Side-chain replacements in a minibinder against a DUF5680 protein

The target was a DUF5680 domain-containing protein from the Parcubacteria group.

Target sequence: MEFVIEERNKIKAFFFKSMLNGWASNYKKIKISRMPNYKAIQFTEGNLYSLDNYCVSSGSKKSAGTTTIWEDGIVQWIMFFGGFYKKEVISFLKEALMKNYQQGIFLGGRGPEFYRNSSLIYENKVTKNEFEDFDGREEIKDANSGKILGYHKYSGMSLY

Starting binder sequence: QEELTEEERFQRAHKQFMEGYEEALKAGGEDFSKMFSEAFKKFVEAIAAADGEDIDDLYYMFFN

Modelled complex:
Amino acid sequence: MEFVIEERNKIKAFFFKSMLNGWASNYKKIKISRMPNYKAIQFTEGNLYSLDNYCVSSGSKKSAGTTTIWEDGIVQWIMFFGGFYKKEVISFLKEALMKNYQQGIFLGGRGPEFYRNSSLIYENKVTKNEFEDFDGREEIKDANSGKILGYHKYSGMSLY
Amino acid sequence: QEELTEEERFQRAHKQFMEGYEEALKAGGEDFSKMFSEAFKKFVEAIAAADGEDIDDLYYMFFN
């Protein structure tokens, strides 16, 4: 249906805006009293609202969470993710993600299929890549040794 | 010159990060990753200073 495609495109465009601008529009971390160790980043534009809600284990530094989008208070879309990245590669992870976020390229909501610099390799293997129904896995490896330095698994779906 | 609110400090830091990102894009090629890393590090440092948080712990907040 043409309406369903227009709604999908609106939510998808908002997803990229929230990924690029979430920290700027809401500097306060939201703490939900019944979800200890969780942190949240929210972003709002008009009647669209996103919440990136996740936990990070203080011991293992593993993380897991969701990105959820509402329109007029009605949940429309959700992505689930989890994994681990060494602190030293998080800047490179962000670098890879920004390539796709800045260009509005949807590959499981993550970075390019392949991206590297002199020392690190990012790979994103998307198993199914519909904005309304997707899943995959990303990794960062040491470019010289091939040692895995982190990974994220993800999946998502429309809820309308 | 007025005192910046915490929100204004975050918005300023994010603006400076996006400016650094744009400079990295203009440079491109071999310099992009280094310039990006420097801009991102400055951004995390600015948030840590404004928020009083440990810089190392802040890195783990940028999985998205």

All structures and binding changes described here were computed, not measured in the laboratory.

1. For binding the target, F40L/L58S was predicted to be highly detrimental relative to the parent sequence, meaning the best design so far. Binder Phe40, in helix 2, had rested against target Ser91 and Lys94, while Leu58, in binder helix 3, had no lasting contact. The variant could not be placed reliably on the target. Losing either the ring or a leucine that supported the fold might explain this.

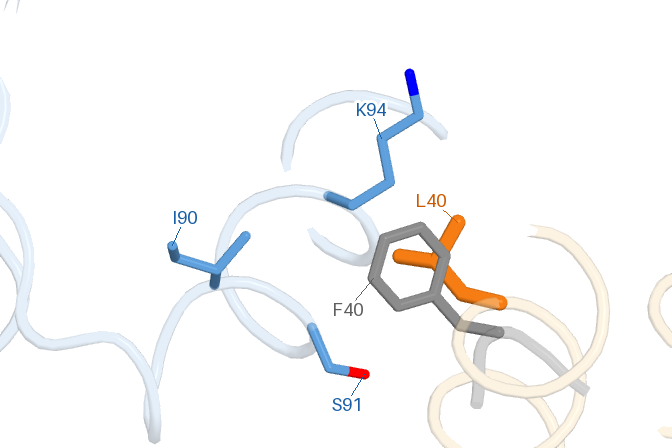
F40L overlaid on the parent pose, with the old side chain gray, the new one orange, and target Ile90, Ser91 and Lys94 blue. These views use one predicted model apiece and draw its polar contacts as dashes; the description keeps to bonds found in a majority of the models.

2. With F63Q, predicted binding moved upward. In helix 3, binder Phe63 had packed against target Ser63, Tyr85 and His152 and made a backbone hydrogen bond to Arg110. Glutamine lay against target Ser63, Tyr85 and Ile90 and hydrogen-bonded to the backbone of Lys61 and Tyr85. An amide can satisfy main-chain groups as a phenyl ring cannot, which may have outweighed the contacts lost by binder Tyr60 and Asn64. F63Q was carried forward.

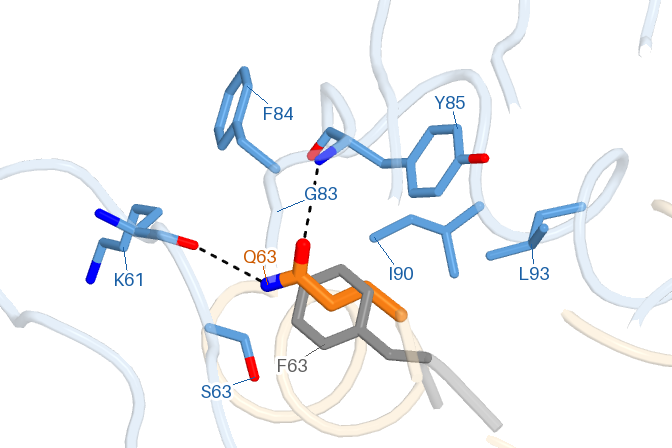
F63Q among target Lys61, Ser63, Tyr85 and Ile90.

3. With D57W, the binder was expected to rank far below the parent sequence. Binder Asp57, in helix 3, had formed a salt bridge with target Lys61. Tryptophan removed the charge and added bulk, either of which could explain why no dependable complex emerged.

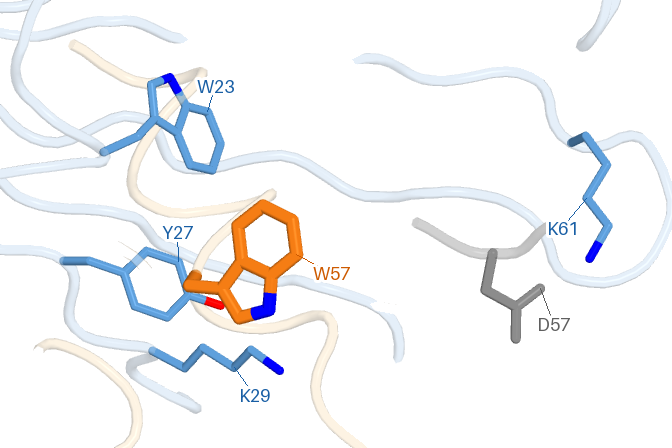
D57W overlaid on the parent pose, near target Trp23, Tyr27, Lys29 and Lys61.

4. The E53N/D57M design showed a large predicted loss of affinity. Binder loop residue Glu53 had paired with target Lys29 and Lys39, and binder Asp57 with target Lys61. With both acids gone, the binding mode was uncertain. These lysines probably favored negative partners, although the two replacements were not tested separately.

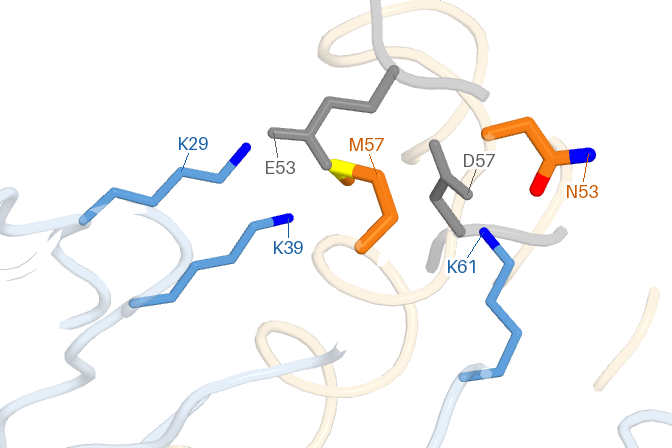
E53N/D57M overlaid on the parent pose, near target Lys29, Lys39 and Lys61.

5. As far as modelled binding went, I55E/F62L was beneficial. Both positions lay in binder helix 3, and residue 55 had no consistent target contact before or after. Binder Phe62 had packed against target Trp23 and Lys94, whereas leucine only grazed these, Tyr54 and Ile90. Elsewhere, binder His14, Tyr60 and Gln63 gained contacts with target Asn21, Ile90 and His152, respectively, while binder Ser33 and Gln63 lost others. The interface may have settled differently, but neither replacement could be credited alone. Both were kept.

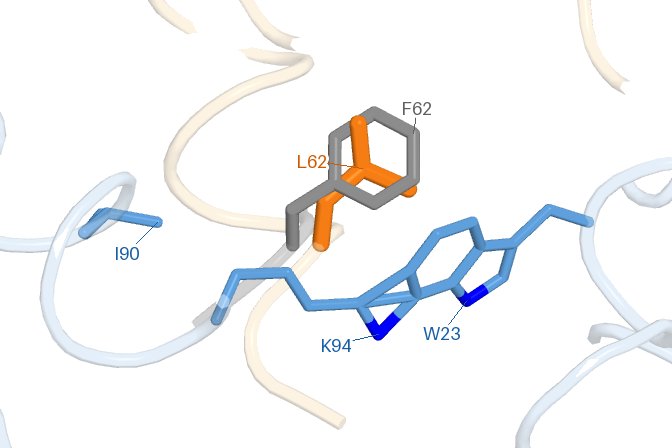
F62L beside target Trp23, Ile90 and Lys94.

6. Y21F/S33N sent predicted binding sharply downward. Binder Tyr21, in helix 1, had contacted target Met98 and hydrogen-bonded to Gln102, while binder Ser33, in helix 2, had bonded to target Glu95. No reliable arrangement was found for the variant. Each replacement removed a hydroxyl group, so either bond may have mattered.

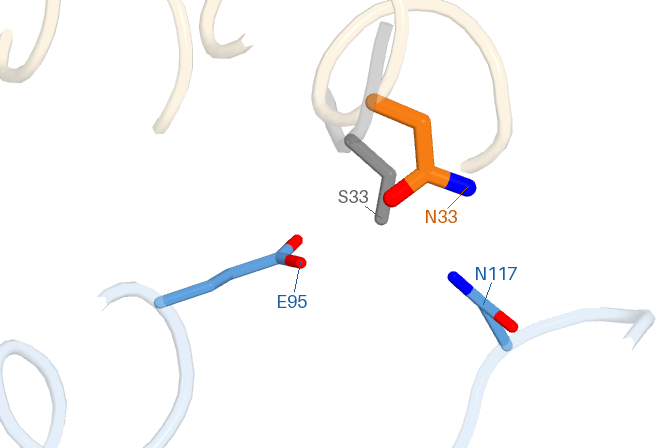
S33N overlaid on the parent pose, near target Glu95 and Asn117.

7. K41E placed the binder far below the parent sequence in predicted binding. Binder Lys41, in helix 2, had made no persistent target contact, so the contacts did not explain the result. The variant's position on the target was unresolved.

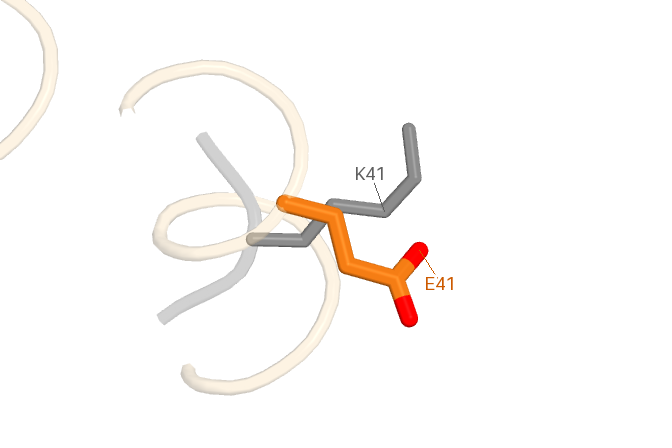
K41E, with no target residue close enough to be drawn.

8. For F36Y/I47V, the prediction was a large loss of affinity. In helix 2, binder Phe36 had lain against target Lys94, Glu95 and Met98, while binder Ile47 had no regular target partner. The variant gave no trustworthy complex. The added hydroxyl may have fitted poorly, or the smaller valine may have loosened the binder's own packing.

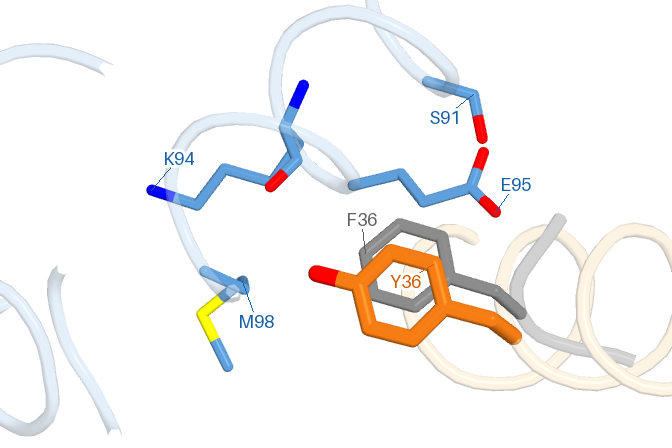
F36Y overlaid on the parent pose, near target Ser91, Lys94, Glu95 and Met98.

9. E22R/F40E was strongly detrimental to computed binding. Binder Glu22, in helix 1, had only brushed target Gln102, whereas binder Phe40 had covered target Ser91 and Lys94. The variant's placement was uncertain. As in design 1, the ring at position 40 may have been needed, but a second replacement again clouded the comparison.

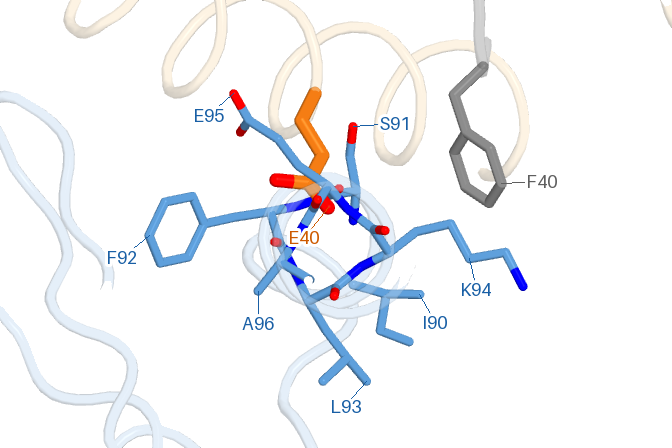
F40E overlaid on the parent pose, near target Ser91, Lys94 and Glu95.

10. With F43M/L62F, predicted binding moved in neither direction. Methionine at binder position 43, in helix 2, preserved the contact with target Trp23, which the restored binder Phe62 also touched. Binder Met61 and Gln63 lost some contacts without evident net cost. The tryptophan appeared to accept more than one combination of hydrophobic neighbors, and the parent sequence was retained.

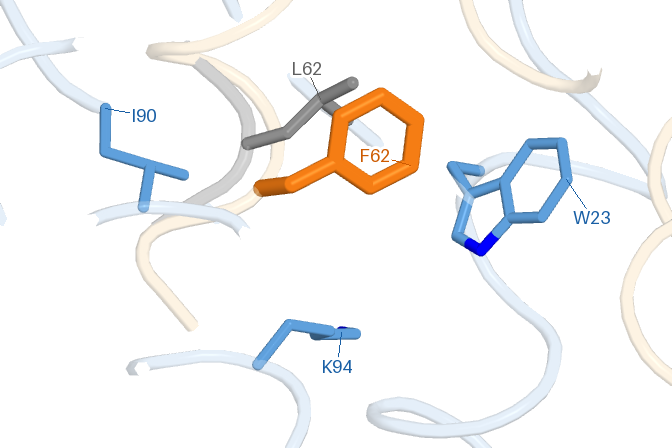
L62F beside target Trp23, Ile90 and Lys94.

11. With S37A, the design was predicted to rank far below the parent sequence as a binder. Both serine and alanine at this helix 2 position only skimmed target Ser91. Farther away, binder Met61 lost its backbone hydrogen bond to target Tyr54, binder Gln63 its contact with target His152, and binder Asn64 its bond to target Arg110, although binder Leu62 gained one to target Lys94. The local contacts did not explain so large an effect.

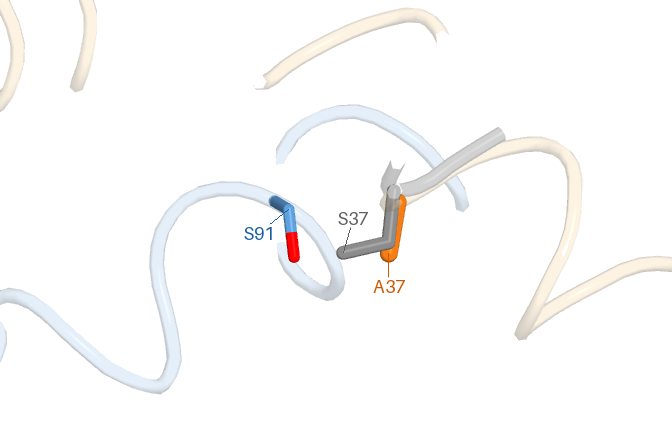
S37A beside target Ser91.

12. E6F/F17L brought a large loss of predicted affinity. In helix 1, binder residue 6 exchanged a hydrogen bond to target Asn26 for packing against Tyr27, and binder residue 17 lost its contact with target Trp23. New contacts elsewhere, including binder Phe10 with that tryptophan, came alongside losses at binder His14, Phe36 and Tyr60. The gains apparently failed to compensate, though neither replacement could be singled out.

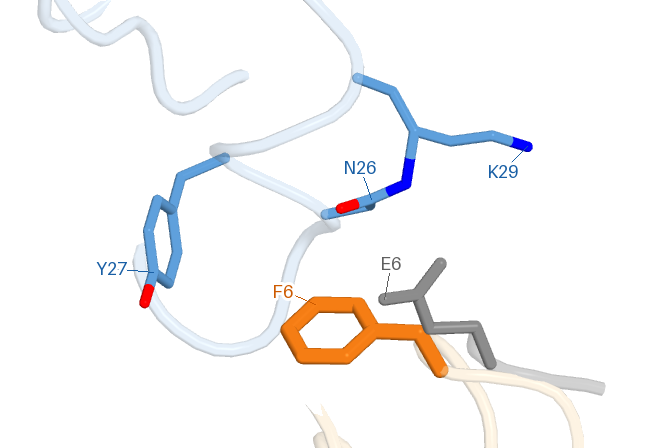
E6F beside target Asn26, Tyr27 and Lys29.

13. Where binding was concerned, F32L/L62I was modelled as severely detrimental. Binder Phe32, in helix 2, had leaned on target Glu95, and binder Leu62 had lightly touched target Trp23, Tyr54, Ile90 and Lys94. No convincing complex remained. The lost ring could have been responsible, as could isoleucine, whose branch near the backbone suits a helix less well.

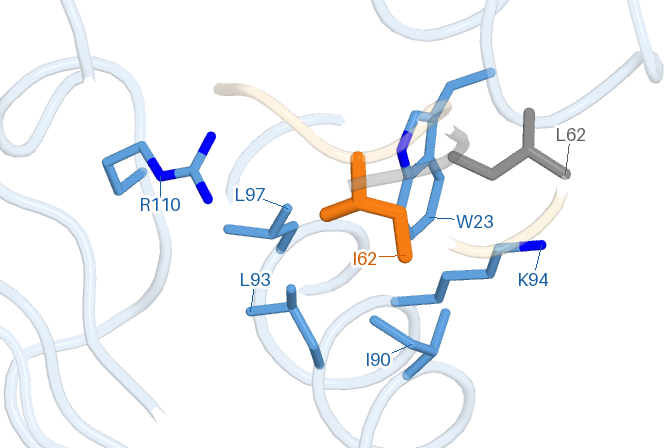
L62I among target Trp23, Ile90, Leu93, Lys94, Leu97 and Arg110.

14. For Y60V, the direction of predicted binding was steeply downward. Binder Tyr60, in helix 3, had spanned target Val56, Lys61, Lys87 and Ile90. Valine was probably too short to cover this surface, and the variant had no well-defined position on the target.

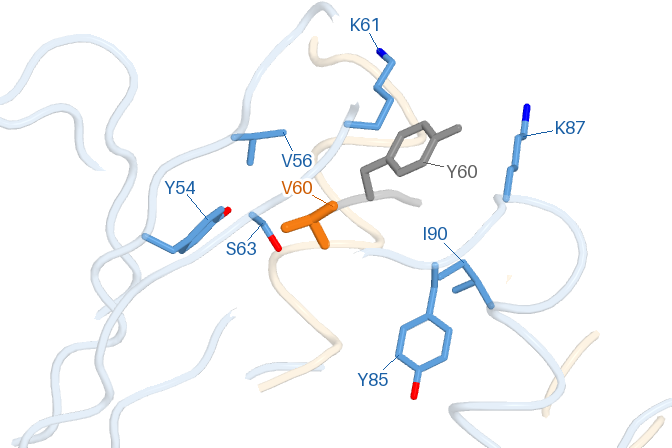
Y60V among target Val56, Lys61, Lys87 and Ile90.

15. With E3G/D51S, the design was expected to rank above the parent sequence as a binder. Binder loop residue 3 had no stable target contact in either form. At the end of helix 2, binder Ser51 kept the backbone hydrogen bond to target Lys28 but gave up aspartate's packing and salt bridge with it. These contacts did not account for the improvement, which could have come from either replacement. Both were carried forward.

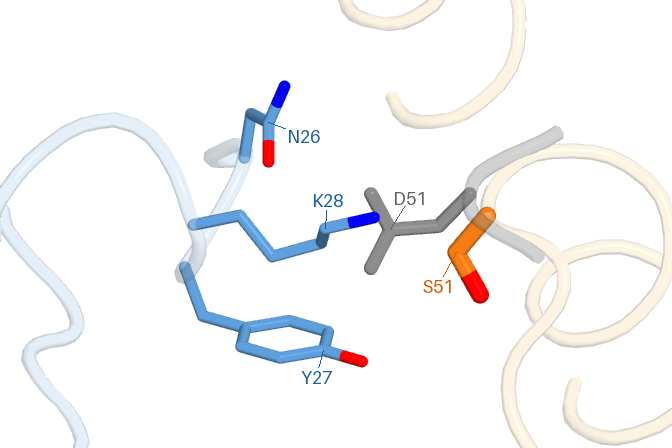
D51S beside target Asn26, Tyr27 and Lys28.

16. The I47M/N64H design showed a predicted loss of affinity. Binder residue 47 merely traded a glancing contact with target Tyr27 for one with Trp23. At the binder's C terminus, His64 still lay against target Tyr54 and Phe81 but lacked asparagine's hydrogen bonds to target Ser63, His152 and Arg110. Binder Gln63 gained a bond to target Ser63, while binder Asp57 lost its salt bridge. A disrupted polar network was a plausible cause, although N64H was not tested alone.

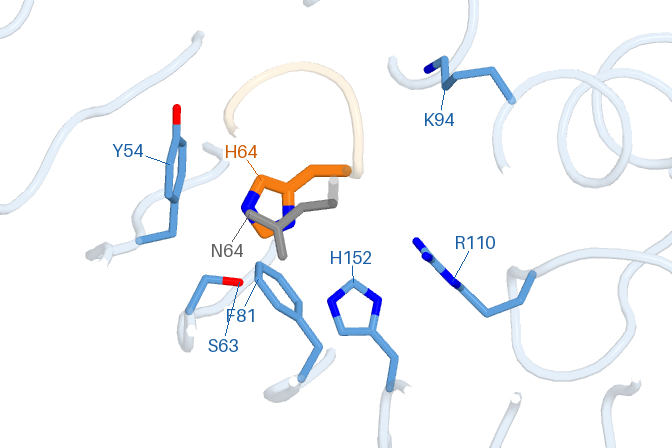
N64H among target Tyr54, Ser63, Phe81, Arg110 and His152.

17. S37A, made this time in the parent sequence carrying E3G/D51S, was neutral for predicted binding. Binder residue 37 again made only slight contact with target Ser91, but the distant losses of design 11 did not recur. Its effect thus seemed to depend on the surrounding sequence, or on variability in the predictions. It was not kept.

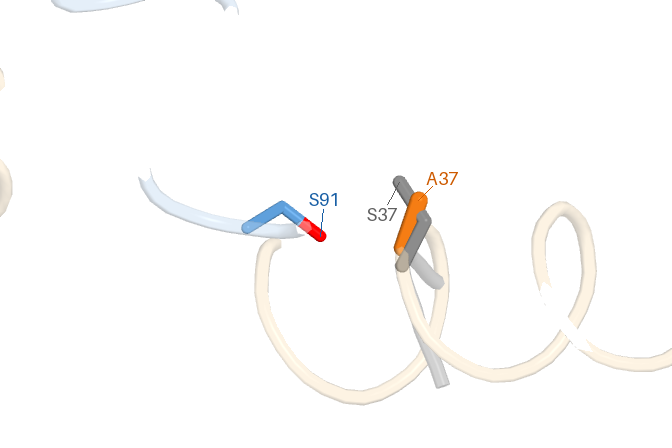
S37A near target Ser91.

18. Y59H/Y60Q drove computed binding far downward. In helix 3, binder His59 preserved tyrosine's contacts with target Lys87 and Ile90, but binder Gln60 lost both and scarcely reached target Lys61. Polar contacts from binder Ser33, Asp57 and Met61 also disappeared. Together with design 14, this suggested a need for a large ring at position 60, without excluding a cost from Y59H.

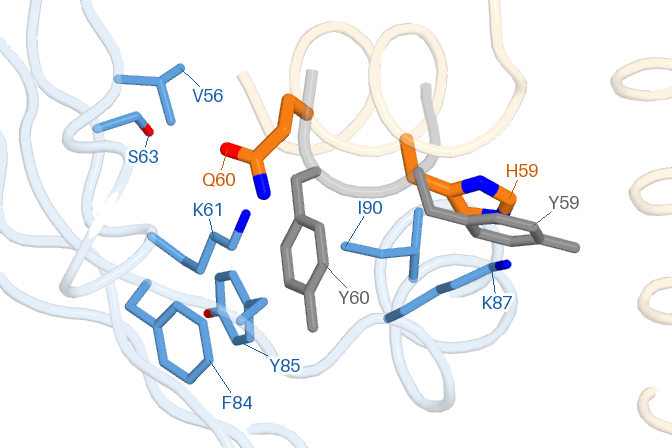
Y59H/Y60Q among target Val56, Lys61, Lys87 and Ile90.

19. With F36A, the binder ranked far below the parent sequence in predicted affinity. Binder Phe36 had stretched across target Lys94, Glu95 and Met98, whereas alanine reached only Glu95, and binder Phe32 lost its own contact with that glutamate. The ring probably both covered the target helix and helped position its aromatic neighbor.

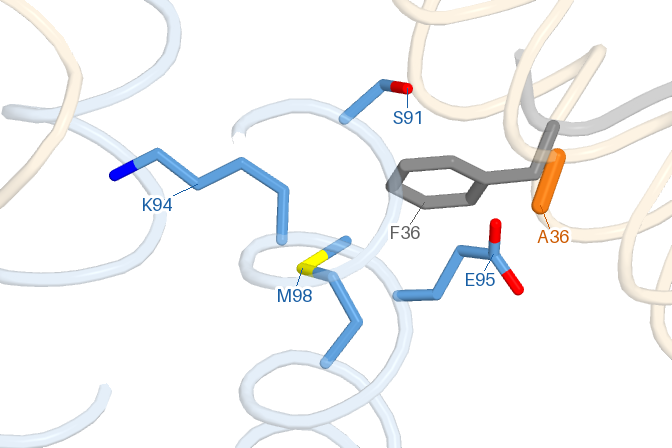
F36A beside target Ser91, Lys94, Glu95 and Met98.

The best sequence overall was design 15, which carried E3G/D51S/I55E/F62L/F63Q. It was predicted to bind far better than the starting binder, and its interface was modelled with confidence.

Final binder sequence: QEGLTEEERFQRAHKQFMEGYEEALKAGGEDFSKMFSEAFKKFVEAIAAASGEDEDDLYYMLQN

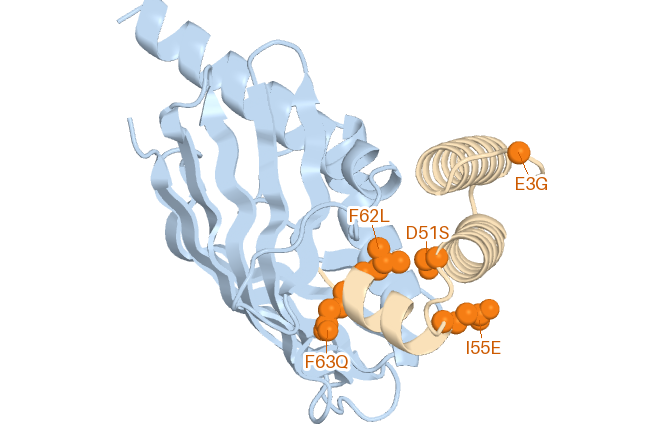
The whole final complex, with the target pale blue, the binder pale orange, and side chains that differ from the start as orange spheres.

The predictions favored aromatic side chains along the target helix running from Lys87 to Gln102. Binder Phe36 and Tyr60 had the clearest support, since shrinking either alone was very costly. Binder Tyr21, Phe32, Phe40 and Tyr59 lined the same helix but were changed only in double replacements. Target Trp23 took hydrophobic partners at binder positions 43 and 62, with some freedom in their shapes.

Polar sites were best served by matching chemistry. The favored binder had an amide at position 63 for the backbone of target Lys61 and Tyr85, and probably needed another at 64 for target Ser63 and His152. It also kept acids at 53 and 57 facing target lysines, and a serine at 33 bonded to target Glu95 and Asn117.

The predictions argued against trimming the rings at binder positions 36 and 60, replacing Asp57 with a bulky neutral residue, or reversing the charge of Lys41, even though it made no lasting contact with the target.